Student: The target is a STAS/SEC14 domain-containing protein from Nostoc, with this sequence: MVNIIDNLEQSYCVIQIGEEVTEQDTQNYLARFTHLINHQERIGFAFQYLGGKPRKSKAGEKMEGEWLRVHKKELEKYCLGIAMVTSPSIESLLKRIILKGAGKRLFGCDCELFYSLDKAEEWFKTRSQSR

The starting antibody Fv, VH and VL, is: VH: EVKLHQSGAELVNPGASVKISCKAPGYTSILLYIEWVKQRPGHGLEWIGEILPFDGETNYNEKFKDKATFTADTSSNTAYMQLSSLTSDDSAVYYCAKTGERYWGQGTTVTVSS VL: DIELTQSPSSMYASLGERVTITCKASQDVRSRVNWFQQKPGKSPKTLIYHADNLQDGVPSRFSGSGSGQDYSLIISSLEFEDMGIYYCLQGYRYSTTFGGGTKLELK

Folding the sequences together gives this model.
């Protein structure tokens, strides 16, 4: 399950991710990201994990990887940042991703861990006010 | 590197339709916008619109909304533009391009006979 | 529609000369500006994308700058193969428009 909540007037989008992520879920949110990063002003993305590690198909993971590879230059230029909003069940995994620097290398932009959506929103607000 | 290959030149009668193809080899090409551009001597370049093959969504320049129709076949990595009700004003070179016009096809010349 | 005013419409320059071509947008286009070259009978070749990024395979004598409404293409030292027509384009918010072009000729 993936839900998308646009907050475009506040320059960010929230992607709520449940424990089951279908290939169609992946296609839907990647298409939304494509539209946003290619046609909007600078925008941030918050991944809000609603549970533990999401189960994804191999095809979905491949789509995500290829999407990041082909859009890296757009992310570097137009992405405000990637916020990973954790829950207790996924915190250790997300901390490892952030500490390894994998987020910055993968997305081309700053990635940070947050314990609440409110803190991620504050972070995007600060970044949207800077050049 | 991304290479775009367009279908060949077309000589067509007024009032007919033509369908131009744009093939972008590689697994990742469906994740990029395909843009369509018209060029005529003395008229500069005109953006016709775009399609994202991944989800099939389109954006048209209002000027071309009743002239052009975009489709895509993700299994063959091919995007199409159909031009309808052709007139001499439609005689032009048509380009496809990817990712905000960073990569261009070789062009397809359409000639509408008198 | 976002209008792009490209200047000059044509120019002559000598080999080794620094060349600057400008593109002014009717509104802020958030650096979504590309520069491309077109030679007679050839397809466009992108030089600069997103205002200041050099496209792969393009010589480093080409550069771009600008933000907001004002953008420039710079050729630091003109070479014979640089003759042709140069265009800017902008792709902000589902709207792509093109500059009128700059014909660059050898003096």
């Amino acid at each position: 399950m993936v839900n998308i909540i646009d907050n475009l007037e506040q320059s960010y989008c929230v992607i709520q991710i449940g424990e089951e992520v279908t290939e169609q879920d992946t296609q839907n949110y990647l298409a939304r990201f494509t539209h946003l990063i290619n046609h909007q002003e600078r925008i941030g993305f918050a991944f809000q994990y609603l549970g533990g590690k999401p189960r994804k198909s191999k095809a979905g993971e491949k789509m995500e990887g290829e999407w990041l590879r082909v859009h890296k230059k757009e992310l570097e230029k137009y992405c405000l940042g990637i916020a990973m909003v954790t829950s207790p069940s996924i915190e250790s995994l997300l901390k490892r991703i952030i500490l390894k620097g994998a987020g910055k290398r993968l997305f081309g932009c700053d990635c940070e861990l947050f314990y609440s959506l409110d803190k991620a929103e504050e972070w995007f607000k600060t970044r949207s006010q800077s050049r | 590197e991304v290479k775009l290959h367009q279908s060949g030149a077309e000589l067509v009668n007024p009032g007919a339709s033509v369908k131009i193809s744009c093939k972008a080899p590689g697994y990742t090409s469906i994740l990029l916008y395909i843009e369509w551009v018209k060029q005529r001597p003395g008229h500069g370049l005109e953006w016709i619109g775009e399609i994202l093959p991944f989800d099939g969504e389109t954006n048209y320049n209002e000027k071309f909304k009743d002239k052009a129709t975009f489709t895509a076949d993700t299994s063959s990595n091919t995007a199409y533009m159909q031009l309808s009700s052709l007139t001499s004003d439609d005689s032009a070179v048509y380009y496809c391009a990817k990712t905000g016009e960073r990569y261009w096809g070789q062009g397809t010349t359409v000639t509408v006979s008198s | 529609d976002i209008e792009l005013t490209q200047s000059p419409s044509s120019m002559y320059a000598s080999l080794g000369e620094r060349v600057t071509i400008t593109c002014k947008a009717s509104q802020d286009v958030r650096s979504r500006v590309n520069w491309f070259q077109q030679k007679p009978g050839k397809s466009p070749k992108t030089l600069i994308y997103h205002a200041d990024n050099l496209q792969d395979g393009v010589p480093s004598r080409f550069s771009g700058s600008g933000s907001g409404q004002d953008y420039s293409l710079i050729i630091s030292s003109l070479e014979f193969e640089d003759m042709g027509i140069y265009y800017c384009l902008q792709g902000y918010r589902y709207s792509t428009t093109f500059g009128g072009g700059t014909k660059l000729e050898l003096k």

Tutor: None of these binders has been made or assayed, so all structures and binding effects are predictions.

Student: Numbering sequentially along each chain, the first step pairs VH Y33F with VH D55E. Y33 lies against target T34, H35, N38 and H39, hydrogen bonding to both histidines, while D55 touches target A31 and bonds to H35. Is the pair likely to make the binder stickier?

Tutor: No, it is predicted to be far less sticky, so the starting design remains the current lead. No reliable binding pose emerges. Losing the tyrosine hydroxyl may matter, but the longer acid could also be responsible.

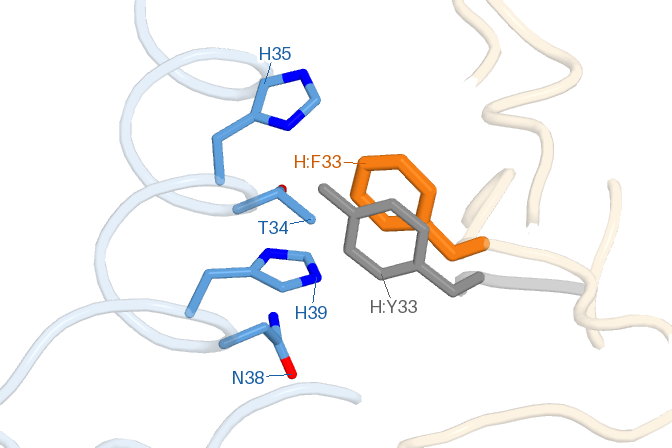
VH Y33F is overlaid on the earlier pose by target T34, H35, N38 and H39, with the old side chain gray, the new one orange and target residues blue. These views use one predicted model apiece and draw its polar contacts as dashes; the text goes by what most predictions agree on, which may be fewer bonds.

Student: VL Y94 rests against target H39. Should VL Y94R go into the affinity-maturation round?

Tutor: It is optional; predicted binding is about the same, and the current lead keeps Y94. Arginine also rests on H39, perhaps substituting its long stem for the ring. Elsewhere, VH L31 trades target E66, W67 and H71 for L30, A31 and T34.

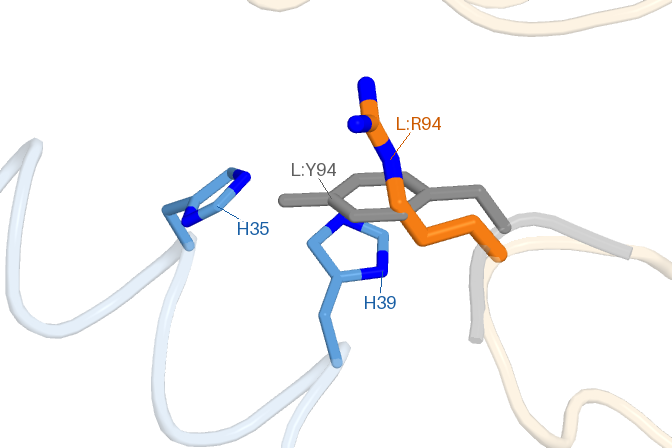
VL Y94R is shown with target H35 and H39.

Student: VH Y33G removes that histidine-contacting side chain, and VH F54L replaces a ring touching target Q27, L30, A31 and M63. With only these differences, would binding remain the same?

Tutor: No, it is expected to fall sharply, and neither is kept. The binder's placement becomes uncertain. Glycine probably leaves a gap, though leucine's share of the loss is unknown.

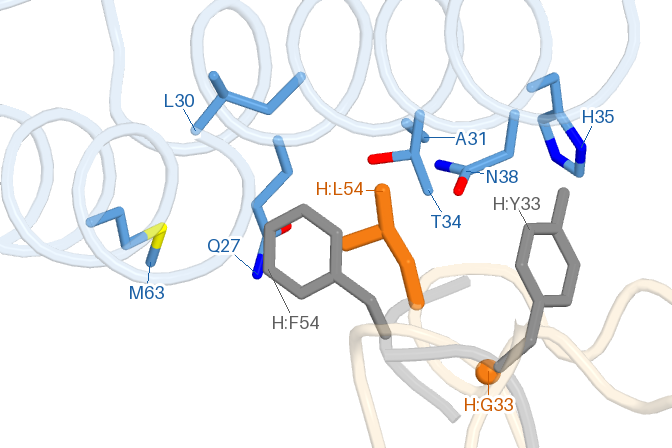
VH F54L and Y33G are overlaid on the earlier pose near target Q27, L30, A31, T34 and H35.

Student: VH L32 contacts target V70, and VL D52 forms a salt bridge with target K77. Does VH L32N with VL D52Q reduce affinity?

Tutor: Yes, predicted affinity drops steeply, so the current lead stands. There is no trustworthy pose, but making a greasy contact polar and neutralizing a salt-bridge partner could each hurt.

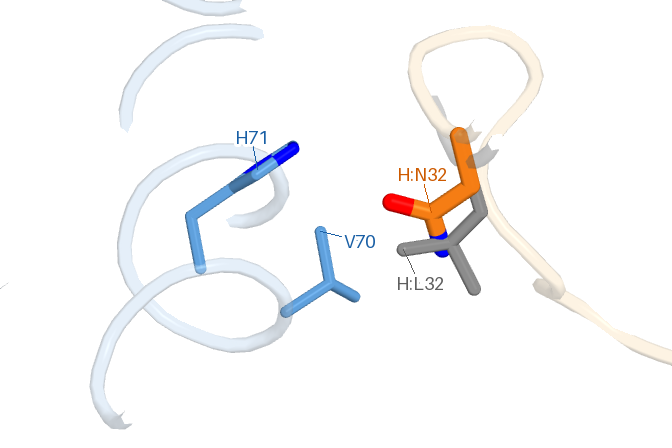
VH L32N is overlaid on the earlier pose beside target V70 and H71.

Student: VH T28 touches target E66 and V70, while VL Y92 leans on and hydrogen bonds to target E41. Does a variant with VH T28H and VL Y92L hold on more tightly?

Tutor: Seemingly not; its modelled grip stays similar, and neither mutation is adopted. Histidine keeps only the V70 contact, and leucine scarcely reaches E41, suggesting that the lost contacts are dispensable.

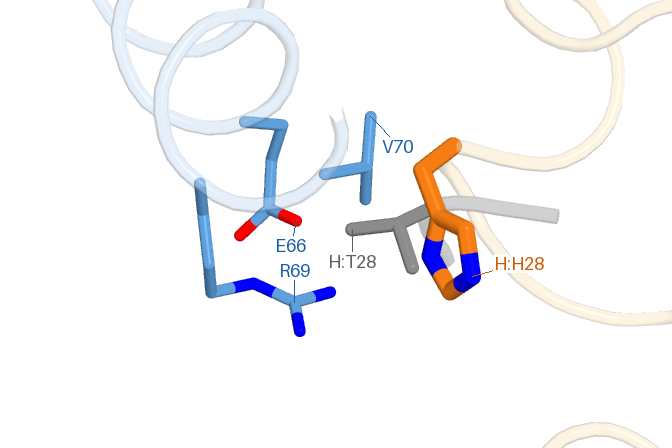
VH T28H is shown with target E66, R69 and V70.

Student: VH Y33V changes the tyrosine beside target H35 and H39, and VL G91S changes a glycine that just grazes target N38. Is this combination likely to be stickier?

Tutor: No, it is predicted to bind far more weakly and is set aside. Its pose is unresolved. Valine may be too short to replace the ring, but serine's effect cannot be separated out.

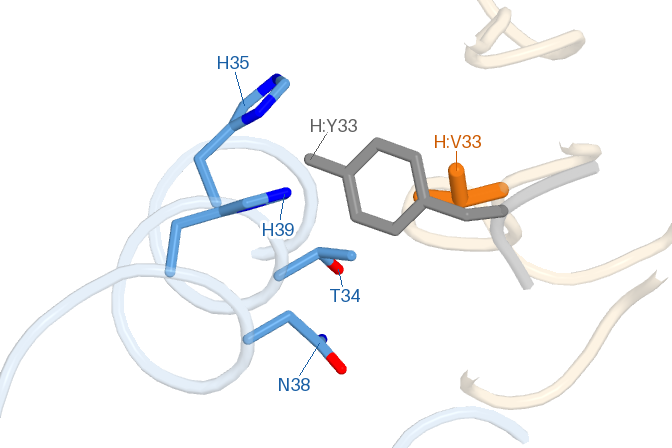
VH Y33V is overlaid on the earlier pose near target T34, H35, N38 and H39.

Student: VL H50 sits against target E74 and Y78, with a backbone hydrogen bond to K77. Does VL H50Y belong in affinity maturation?

Tutor: It is optional; computed binding is essentially unaffected, so H50 stays. Tyrosine preserves those contacts and adds a hydrogen bond to E74, while VL R30 gains a backbone bond to target Y78. These bonds may merely repay the cost of displacing water.

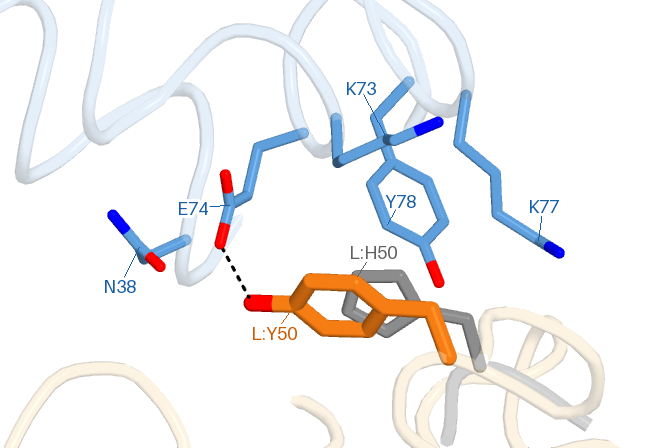
VL H50Y is shown with target N38, K73, E74, K77 and Y78.

Student: If VL G91D, at the glycine skimming target N38, were the only difference from the current lead, would binding remain the same?

Tutor: No, a large decrease is predicted, and the mutation is dropped. No dependable pose results, and glycine's slight contact does not explain the loss. A poorly accommodated negative charge is one possibility.

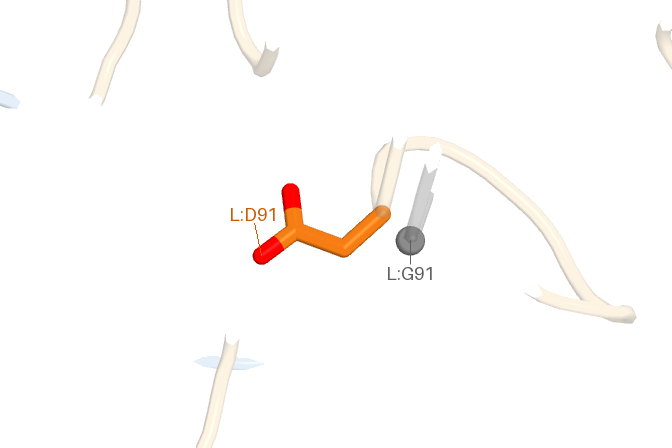
VL G91D is shown with no target residue close enough to draw.

Student: VH L52 touches target T34. VL R32 lies against target N38 and Y78 and hydrogen bonds to the backbone of I37, N38 and Q40. Do VH L52R and VL R32A together reduce affinity?

Tutor: Yes, modelled affinity falls greatly, so both are left out. The complex has no convincing arrangement. Alanine cannot supply arginine's bonds to what looks like a helix end, although a bulky charge at VH 52 might also interfere.

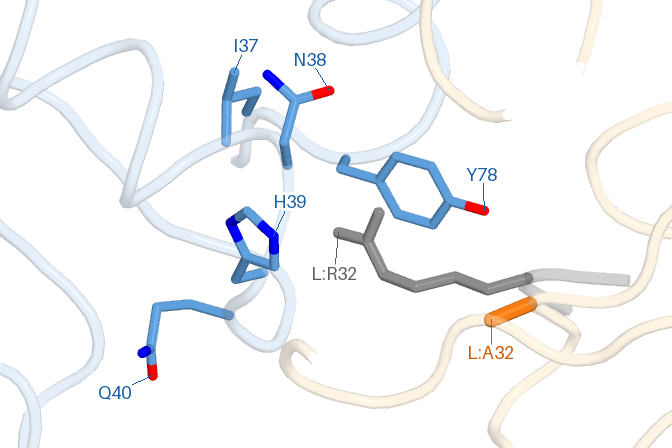
VL R32A is overlaid on the earlier pose near target I37, N38, Q40 and Y78.

Student: VH L31 nestles against target E66 and W67, with a backbone hydrogen bond to H71. Does the VH L31G variant hold on more tightly?

Tutor: Seemingly not; its predicted grip loosens, and leucine stays. The new contacts are uncertain, but glycine plausibly sacrifices hydrophobic packing and makes CDR-H1 floppier.

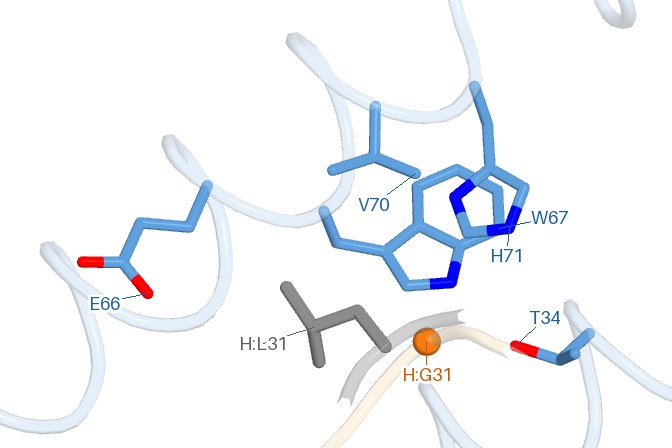
VH L31G is shown with target T34, E66, W67, V70 and H71.

Student: VH R102 forms a salt bridge with target E74, and VL S31 makes a backbone hydrogen bond to target Y78. Are VH R102D and VL S31K likely to make the binder stickier?

Tutor: No, it is computed to be less sticky, leaving the current lead unchanged. Without a settled pose, repulsion is only an inference: aspartate would sit near target E74, and lysine near target K77.

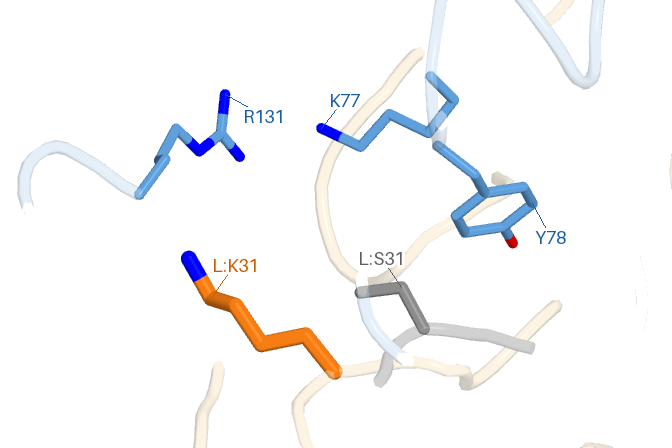
VL S31K is shown with target K77, Y78 and R131.

Student: Should VH F54M, replacing the CDR-H2 ring against target Q27, L30, A31 and M63, go into affinity maturation?

Tutor: Yes; it is predicted to boost binding and joins the current lead. Methionine loses M63, keeps the other contacts and gains a backbone hydrogen bond to Q27. Its flexible, hydrophobic side chain may let the loop settle better against this helix.

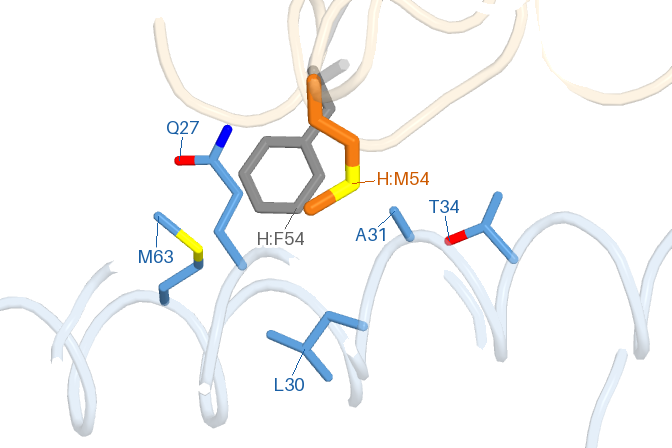
VH F54M is shown with target Q27, L30, A31, T34 and M63.

Student: VL S31E changes the serine whose backbone bonds to target Y78, and VL G91R the glycine near target N38. With just these added, would binding remain the same?

Tutor: No, it is expected to increase, and both are carried forward. Glutamate keeps the backbone bond and lies against target K77, forming a salt bridge that plausibly helps. Arginine only brushes target N38 and H39, but its acceptance suggests that size alone does not explain VL G91D. Neither mutation can take sole credit.

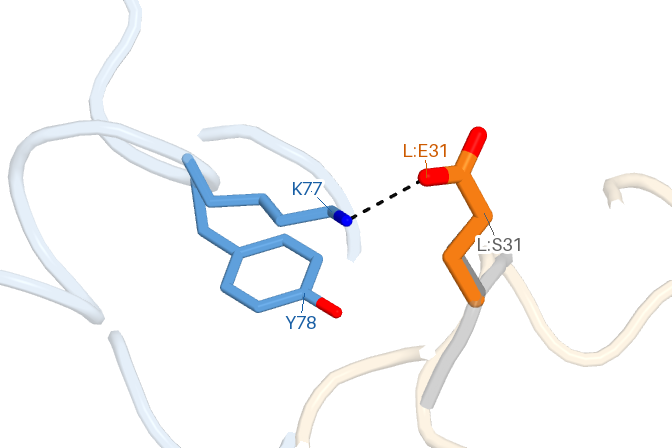
VL S31E is shown with target K77 and Y78.

Student: VH G100 and VL T96, in the CDR3 loops, make no consistent target contact. Does VH G100N with VL T96F reduce affinity?

Tutor: No, predicted affinity rises, and both enter the current lead. Asparagine hydrogen bonds to target E74, and phenylalanine meets target H39. Together they may outweigh the losses: VH Y33 gives up its contact with target N38 and its bond to H39, and VL R93 its salt bridge with target E41.

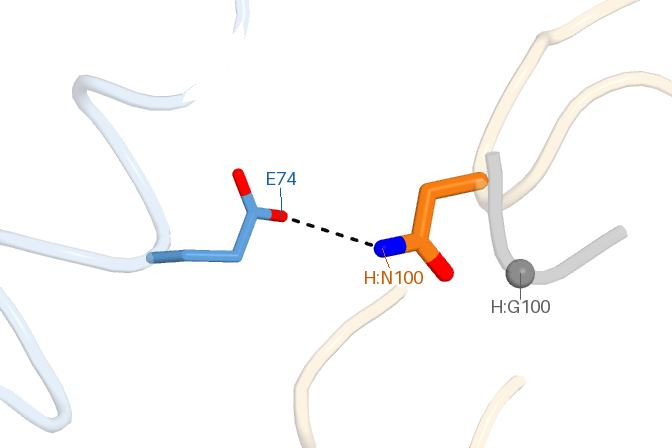
VH G100N is shown with target E74.

Student: VL R32 still bonds to the target backbone and now touches N38, H39 and Y78, while VL D52 pairs with target K77. Does a variant with VL R32W and VL D52E hold on more tightly?

Tutor: Seemingly not; its computed grip is far looser, so neither is kept. No clear pose remains. Tryptophan probably cannot reproduce arginine's hydrogen bonds, though lengthening the acid could also disturb the salt bridge.

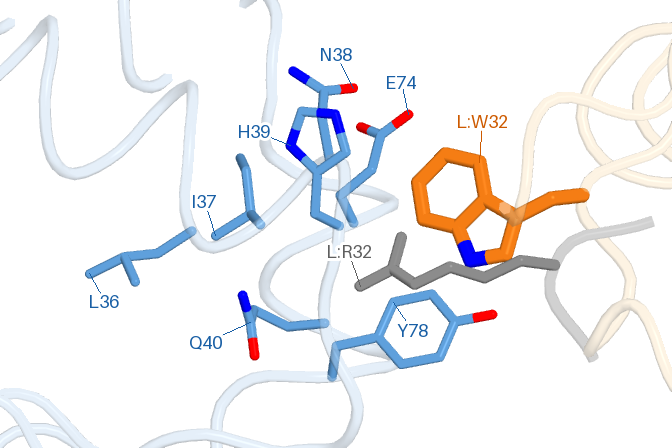
VL R32W is shown with target I37, N38, H39, Q40 and Y78.

Student: Which design is best overall?

Tutor: The current lead, carrying VH F54M and G100N with VL S31E, G91R and T96F. It is predicted to bind far better than the start, with a confidently modelled interface. Its sequence is: VH: EVKLHQSGAELVNPGASVKISCKAPGYTSILLYIEWVKQRPGHGLEWIGEILPMDGETNYNEKFKDKATFTADTSSNTAYMQLSSLTSDDSAVYYCAKTNERYWGQGTTVTVSS VL: DIELTQSPSSMYASLGERVTITCKASQDVRERVNWFQQKPGKSPKTLIYHADNLQDGVPSRFSGSGSGQDYSLIISSLEFEDMGIYYCLQRYRYSFTFGGGTKLELK

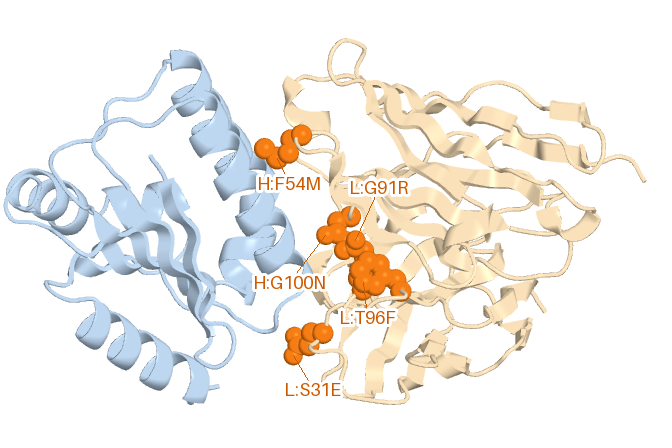
The whole final complex shows the target in pale blue, the binder in pale orange and the side chains that differ from the start as orange spheres.

Student: What does this target want from a binder?

Tutor: The predictions favor hydrophobic VH side chains along the target's helices: methionine at 54 against target Q27, L30 and A31, and leucine at 31 against target E66 and W67. Single mutations support both choices.

Paired mutations give less certain support to VL R32 bonding to the target backbone, acids at VL 31 and 52 facing target K77, and VH N100 bonding to target E74. They also point to aromatic VH Y33 and VL F96 around target H39, with VL R91 nearby. VH 28 and VL 50, 92 and 94 appear more forgiving.

The predictions argue directly against aspartate at VL 91 and glycine at VH 31. More tentatively, they discourage replacing VH Y33 or VL R32, making VH L32 or L52 polar, and placing like charges beside target E74 and K77.